Target, a DUF541 domain-containing protein from Xanthobacter: MGARELVPPQRGIYVGSIYYVSEPPTAQLETPTNLESLCDTQPDLKIYGVANPVPETVADINLLLDTRLQGSLAGLSTQLISLGLSGNVGDYYEYKLTNVSKYAISEASAQTVFEGMARQTACNRAIARHASQGIYQIKATYVGDLVFQRKQGAGVDASVSAKLGKVEPTVKATFSRTLNLGFSGKGLVFSFVPILRTPAIPRS
Starting binder, a nanobody of 115 residues: QVQLVESGGGLVQAGGSLRLSCAASGFTVDDGFNYWYRQAPGKEREWVAAILVRADGTEYADSVKGRFTISRDNAKNTVYLQMNSLKPEDTAVYYCYVLLGVGYWGQGTQVTVSA

Predicted structure:
């Protein structure tokens, strides 16, 4: 199972933790989007003899290069041109995930953590209650800060800066709406790598 | 390949007993977590009983406590569900489920309890 998008991004998804799908589908899902925590919601993996993951820096993700966004920004290009600016929103603004870190453990370590959690009576009961809803363990997360800002050097000229100030709220709102970003903030999980522990049994 | 085969289901009068078996192949039952589930017509599959890794303990749903006993025989690589004092509401397909690193379901065995 490869990396999956988490839409909307959220806090509270942790490497090693076990999740179930809160509203089971009528068909088996490949990408769970409504995960609920089972056992320990924020485990210290050292309890299970596994080192906690060390963050691994990854490249920033520029969301303005997303093809889903390009068409929605076309109307904004017209506004920029009418102000005497470049029609390319990306010449002036960044909307991206910054300080992106990957947190990961090995498959073997994930198995060790899973067995350790499942040996606990309360956790075993939770797993048993929800096994038909699909059980997933998180092997890796991608975490970043969602930032909207002017690009370096954009608006150095006071006249340009004033013009950009007029469109800036609209640019930010258009981006958030188009990409279904319900919030902004730091330390958001945008992607995760699941291990399928039990597939969901579809509801009849 | 892991396989689970349930047997021992059938028709029984209320108050009677049945013993279900779940024969495992492709793994050792003592290495995983072993469970029984049941599914009545038109209802969601529900958990019935569990036995922890290496027989450290057993757990039961409230509706079957005191009547059902989960056990295993490592020499036969088989998990059992002893069902006593059966009631018509115990009528269901009973499934064996084993959690190793991945969960596996058996095919199910029908239990019918007549009044």
């Amino acid at each position: 199972m490869g990396a999956r998008e988490l839409v909307p991004p959220q806090r509270g998804i942790y490497v090693g933790s076990i999740y179930y799908v809160s509203e089971p589908p009528t068909a088996q899902l490949e990408t769970p989007t409504n995960l609920e925590s089972l056992c320990d919601t924020q485990p210290d993996l050292k309890i299970y003899g596994v080192a906690n993951p060390v963050p691994e820096t990854v490249a920033d993700i520029n969301l303005l290069l997303d093809t889903r966004l390009q068409g929605s920004l076309a109307g904004l290009s017209t506004q920029l041109i009418s102000l005497g600016l470049s029609g390319n929103v990306g010449d002036y603004y960044e909307y991206k995930l910054t300080n992106v870190s990957k947190y990961a453990i090995s498959e073997a370590s994930a198995q060790t953590v899973f067995e350790g959690m499942a040996r606990q009576t309360a956790c075993n009961r939770a797993i048993a209650r929800h096994a038909s809803q699909g059980i997933y363990q998180i092997k890796a997360t991608y975490v970043g800060d969602l930032v909207f800002q002017r690009k370096q050097g954009a608006g150095v000229d006071a006249s340009v800066s004033a013009k950009l100030g007029k469109v800036e709220p609209t640019v930010k709102a258009t981006f958030s709406r188009t990409l279904n970003l319900g919030f902004s903030g730091k330390g958001l999980v945008f992607s995760f790598v699941p291990i399928l522990r039990t597939p969901a049994i579809p509801r009849s | 390949q892991v396989q689970l085969v349930e047997s021992g289901g059938g028709l029984v009068q209320a108050g009677g007993s049945l013993r279900l078996s779940c024969a495992a192949s492709g793994f050792t039952v003592d290495d995983g977590f072993n469970y029984w589930y049941r599914q009545a017509p038109g209802k969601e599959r529900e958990w019935v009983a569990a036995i922890l890794v290496r027989a450290d303990g057993t757990e039961y749903a409230d509706s079957v406590k005191g009547r059902f006993t989960i056990s295993r025989d490592n020499a036969k690589n088989t998990v059992y569900l002893q069902m006593n004092s059966l009631k018509p509401e115990d009528t269901a397909v009973y499934y064996c489920y084993v959690l190793l690193g991945v969960g596996y379901w058996g095919q199910g065995t029908q239990v019918t309890v007549s009044a």

Residues are numbered sequentially along each chain as shown. The target site combines helical residues between Gln111 and Ala131, a strand at Leu196 to Thr198, and nearby loop residues including Pro199, Ile201 and Arg203. It is rich in arginine (Arg119, Arg125, Arg197, Arg203), with one acid, Glu115, and small or greasy patches around Ala118, Ala128 and Phe114. The starting binder could not be placed on the target with confidence. Every structure and every change in binding described here was computed by a prediction model; nothing was measured in the lab. Each variant was built on the best design so far, the incumbent.

## Trial 1: Phe33Gln/Tyr97Val/Gly101Gln

This variant, with one substitution in CDR1 and two in CDR3, was predicted to weaken binding, so the starting design remained the incumbent. Neither it nor its parent had a trustworthy placement, so no contacts can explain the result. Two aromatic side chains were lost together, but their separate effects cannot be told apart.

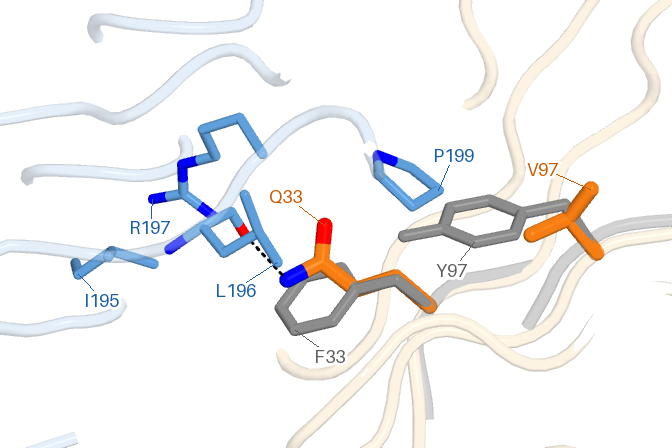
Phe33Gln and Tyr97Val near target residues Leu196, Arg197 and Pro199, with the old binder laid onto the variant's pose; old side chains are gray, new ones orange and the target's residues blue. Throughout, dashed lines are the polar contacts of just the one model drawn; the text goes by what most predictions agree on, which may be fewer bonds.

## Trial 2: Asp30Asn/Gly101Glu

Pairing a CDR1 substitution with one in CDR3, this variant outperformed the starting design in silico and became the incumbent. Binder residue 101 now made a hydrogen bond to the target's Arg197 through its own backbone, while Asn30 held no lasting contact. Because the Glu101 side chain is not what makes that bond, the contact does not show why glutamate should be better than glycine, and the two substitutions were not separated.

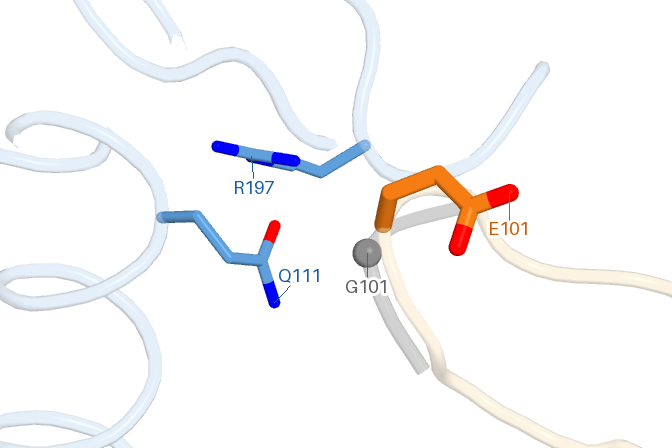
Gly101Glu near target residues Gln111 and Arg197.

## Trial 3: Val102Arg/Gly103Met

These neighboring CDR3 substitutions were predicted to weaken binding greatly, and the incumbent stayed. In the incumbent, Val102 lightly touched the target's Leu196 and Arg197, and Gly103 shared a backbone-to-backbone hydrogen bond with Arg197. Neither contact could be confidently assigned in the variant. Arg102 would bring positive charge near the target's own Arg197, a possible cause, though Gly103Met may be equally to blame.

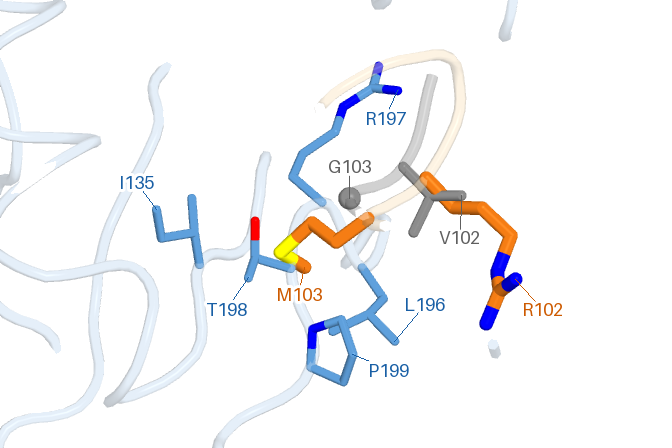
Gly103Met and Val102Arg near target residues Leu196, Arg197 and Pro199, with the variant laid onto the earlier design's pose.

## Trial 4: Phe33Leu/Val53Ile/Glu59Leu

With one substitution in CDR1 and two in CDR2, this variant underperformed the incumbent in silico and was not carried forward. Phe33 had rested against the target's Ala118 and Arg119, Val53 against Arg119, and Glu59 had formed a salt bridge with Arg125. The variant's placement was too uncertain to show what replaced them. Uncharged leucine cannot form a salt bridge, so Glu59Leu probably carried a cost, but its share is unknown.

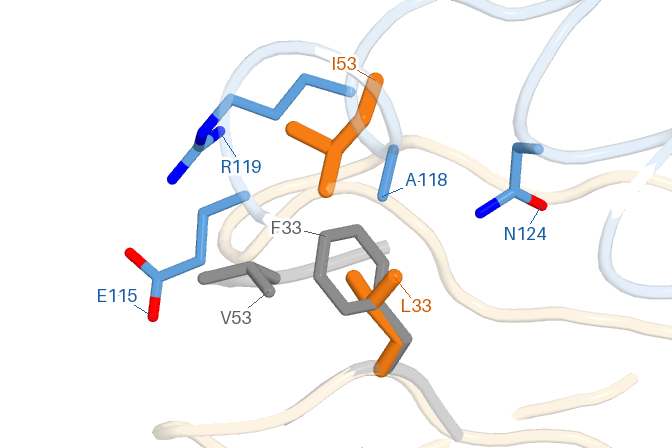
Phe33Leu and Val53Ile near target residues Glu115, Ala118, Arg119 and Asn124, with the variant laid onto the earlier design's pose.

## Trial 5: Ala50Gly

This single CDR2 substitution left predicted binding essentially unchanged, and the incumbent was kept. Ala50 had only grazed the target's Asn124, and Gly50 made no lasting contact. Elsewhere, the binder's Trp105 gained packing on Ala131 and Thr198, while Val53 lost its packing on Arg119. Trimming so small a side chain from a marginal contact would be expected to matter little.

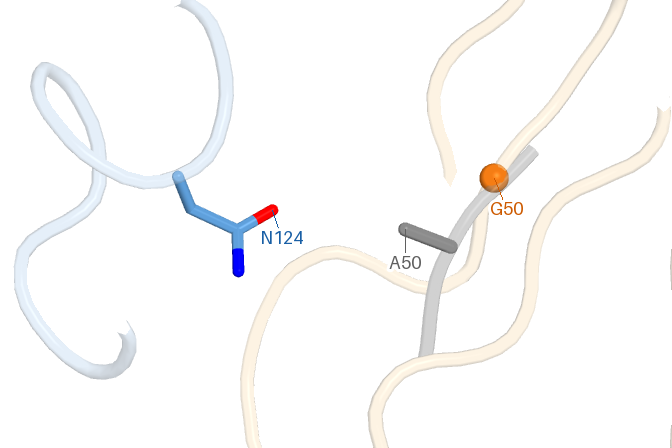
Ala50Gly near target residue Asn124.

## Trial 6: Phe33Ile/Asp56Glu

Here CDR1 and CDR2 each took one substitution, and predicted binding fell far below that of the incumbent, which stayed in place. Phe33 had packed against the target's Ala118 and Arg119; Asp56 had no stable partner. No reliable contacts emerged in the variant. Isoleucine is greasy but not aromatic, so the loss of the ring is a plausible cause, although Asp56Glu was not tested alone.

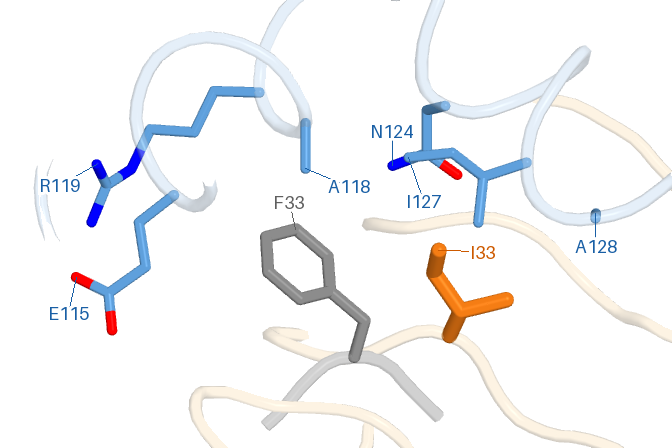
Phe33Ile near target residues Glu115, Ala118, Arg119, Asn124 and Ala128.

## Trial 7: Phe33Tyr

This lone CDR1 substitution was predicted to weaken binding, leaving the incumbent in place. It keeps the aromatic ring and adds a hydroxyl group, yet the packing of residue 33 on the target's Ala118 and Arg119 could no longer be confidently modelled. The added polar group may suit this packed position poorly. Here the effect belongs to residue 33 alone.

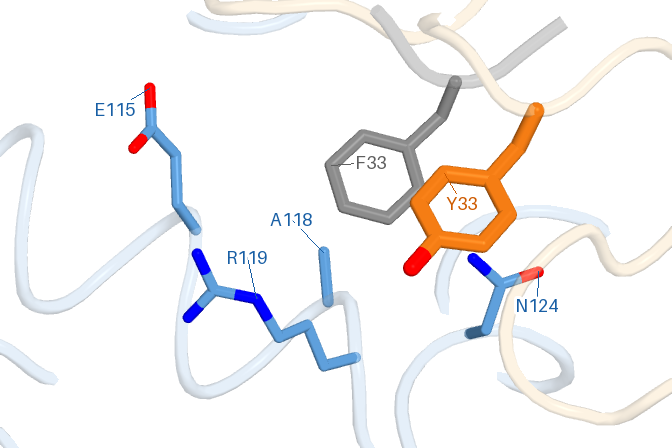
Phe33Tyr near target residues Glu115, Ala118, Arg119 and Asn124.

## Trial 8: Phe33Lys/Val53Tyr/Glu101His

Spread over all three CDRs, these substitutions gave a variant that underperformed the incumbent in silico and was set aside. The incumbent had Phe33 and Val53 packed against the target's Arg119, and residue 101 bonded through its backbone to Arg197. None of these contacts could be confirmed in the variant. Lys33 would put a positive charge near Arg119, which may have contributed, but the three changes cannot be untangled.

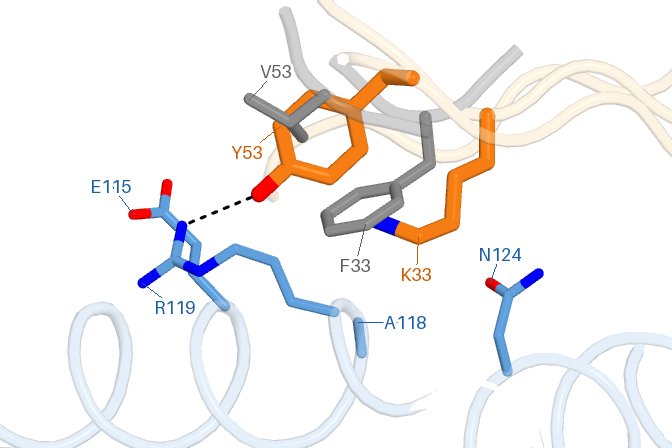
Phe33Lys and Val53Tyr near target residues Glu115, Ala118, Arg119 and Asn124.

## Trial 9: Gly103Tyr

Changed alone, this CDR3 position gave a variant predicted to bind more weakly, and the incumbent stood. Gly103 had paired with the target's Arg197, backbone to backbone, and that pairing was no longer confidently seen. Tyrosine has a backbone too, so the likelier problem is its bulk where glycine has no side chain.

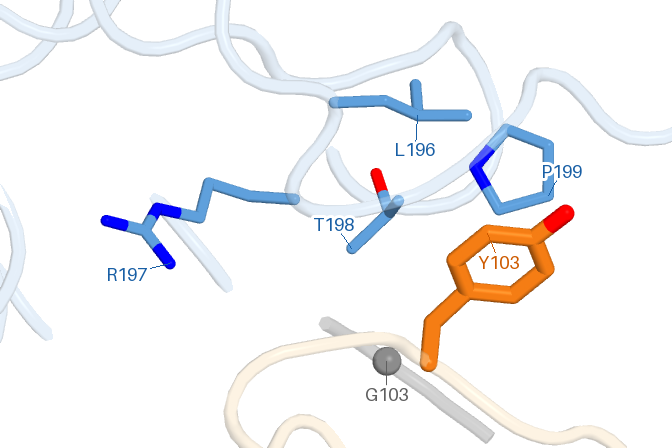
Gly103Tyr near target residues Leu196, Arg197, Thr198 and Pro199.

## Trial 10: Leu99Val/Val102Leu

Both CDR3 substitutions swap one greasy side chain for another, yet predicted binding dropped sharply and the incumbent was retained. Leu99 had packed against the target's Phe114, and Val102 had lightly met Leu196 and Arg197. Neither contact was dependable afterward. Valine is smaller than leucine and may fill the space beside Phe114 less well, though Val102Leu could share the blame.

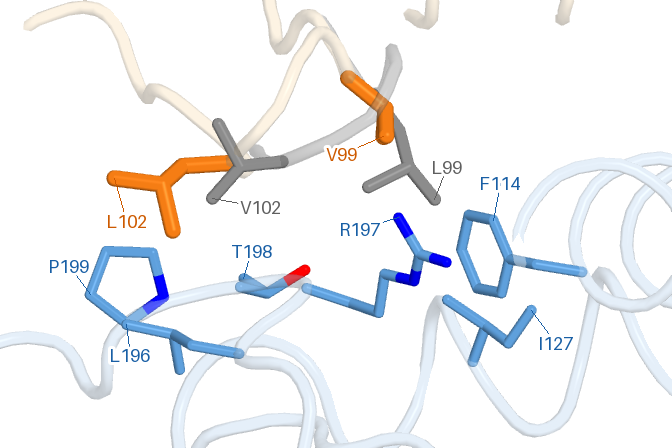
Leu99Val and Val102Leu near target residues Phe114, Leu196, Arg197 and Pro199.

## Trial 11: Leu52Gln/Leu99Phe

This pairing of a CDR2 and a CDR3 substitution was predicted to weaken binding greatly, so the incumbent did not change. Leu52 had packed on the target's Asn124 and Leu99 on Phe114; the variant offered no reliable view of either. Phenylalanine is bulkier than leucine and may crowd the spot near Phe114, but polar Gln52 could also be responsible.

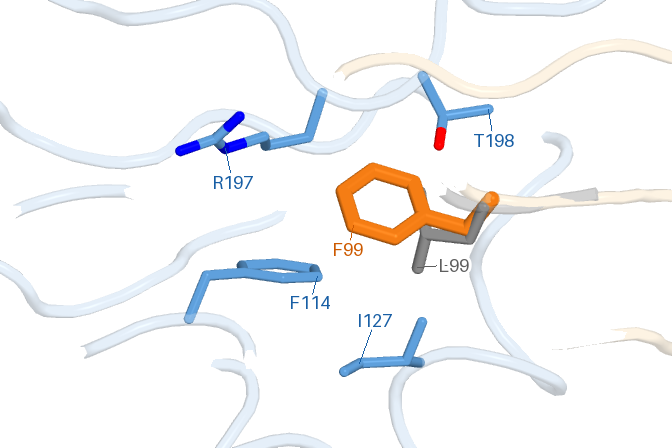
Leu99Phe near target residues Phe114, Ile127, Arg197 and Thr198.

## Trial 12: Ala55Asp/Gly57Arg/Glu101Lys

Two CDR2 substitutions and one in CDR3 produced a variant that far outperformed the incumbent in silico and replaced it. Residues 55 and 57 had lacked stable contacts. Now Asp55 formed a salt bridge with the target's Arg119, and the Arg57 side chain hydrogen-bonded to Arg119's backbone. Lys101 kept the backbone bond to Arg197.

Nearby, Phe33 gained packing on Glu115, Arg54 a salt bridge with Glu115, and Val53 a backbone hydrogen bond to Arg119, while Tyr35 lost its packing on Asn124. The opposite charges of Asp55 and Arg119 offer a likely partial reason, but no substitution was isolated.

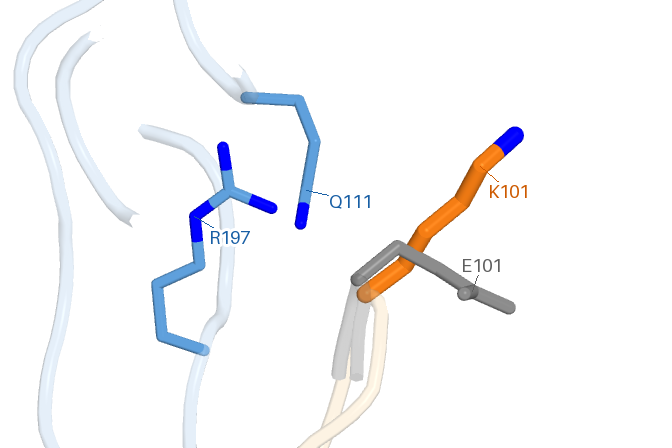
Glu101Lys near target residues Gln111 and Arg197.

## Trial 13: Val53Pro

This single CDR2 substitution was predicted to strengthen binding, and the variant became the incumbent. Residue 53 kept its backbone hydrogen bond to the target's Arg119, while the binder's Glu59 lost a hydrogen bond to Thr121. One contact held and another vanished, so the listed contacts do not explain the gain.

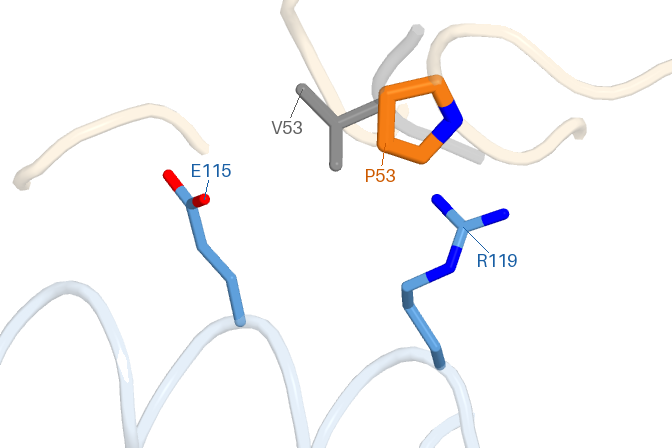
Val53Pro near target residues Glu115 and Arg119.

## Trial 14: Lys101Arg

Exchanging one positively charged CDR3 residue for another made no real difference to predicted binding, and the incumbent was kept. The backbone bond to the target's Arg197 persisted. Glu59 regained its hydrogen bond to Thr121, while Glu44 lost a salt bridge with Arg203. The similar charge of the two side chains fits the even result.

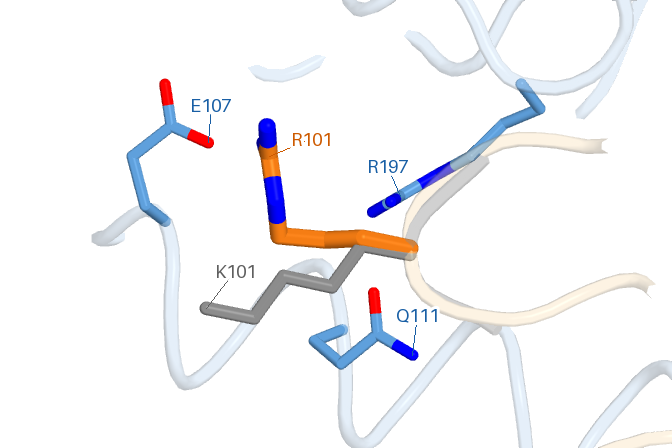
Lys101Arg near target residues Glu107, Gln111 and Arg197.

## Trial 15: Leu99Gly/Gly103Pro

These two CDR3 substitutions were predicted to weaken binding greatly, and the incumbent stayed. Leu99's packing on the target's Phe114 and Gly103's backbone pairing with Arg197 both ceased to be reliably modelled. Glycine has no side chain to cover Phe114, a probable loss, but the part played by Pro103 remains unknown.

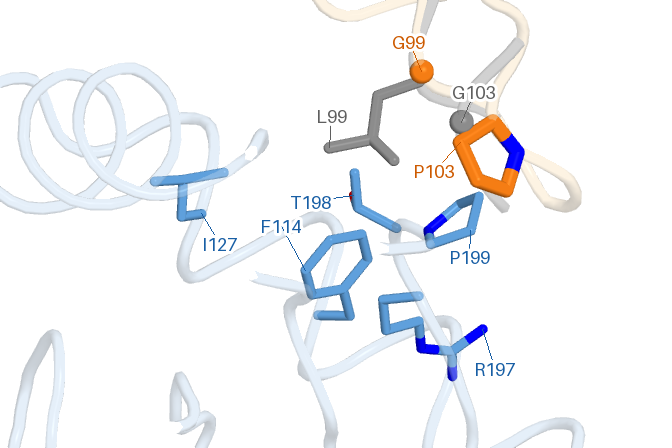
Gly103Pro and Leu99Gly near target residues Phe114, Arg197, Thr198 and Pro199.

## The final design

The best design overall was the Val53Pro variant, which also carries Asp30Asn, Ala55Asp, Gly57Arg and lysine at 101. It was predicted to bind far better than the starting design, with moderate confidence in its interface.

Final binder: QVQLVESGGGLVQAGGSLRLSCAASGFTVNDGFNYWYRQAPGKEREWVAAILPRDDRTEYADSVKGRFTISRDNAKNTVYLQMNSLKPEDTAVYYCYVLLKVGYWGQGTQVTVSA

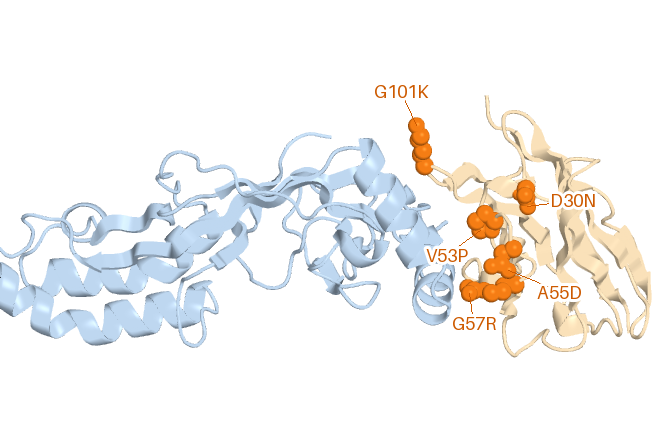
The whole final complex, with the target pale blue, the binder pale orange, and the side chains that differ from the start shown as orange spheres.

## What this target wants from a binder

The predictions favor phenylalanine at 33, where it packs on Glu115, Ala118 and Arg119. All five replacements tried there accompanied weaker predicted binding, though only tyrosine was tested alone. They also favor leucine at 99 against Phe114: smaller and larger substitutes both coincided with large losses, always alongside another change.

The target's arginines call for acids in the right places: Asp55 toward Arg119, Glu59 toward Arg125 and Glu44 toward Arg203. Arg57 works differently, reaching Arg119's backbone, while Arg54 lies close to Arg119 with like charge, a possible weak point. Proline is favored at 53, for reasons the contacts leave open.

Along the Arg197 strand, glycine is favored at 103. Tyrosine alone was unfavorable there, and methionine and proline appeared only in poorer combinations. Valine is the safer choice at 102, with the same caution about paired changes. At 101, lysine and arginine performed alike, consistent with a contact made by the backbone. The predictions advise against removing the greasy contacts at 33 and 99, adding bulk at 103, or giving up the acid at 59, although that last warning rests on a single combined variant.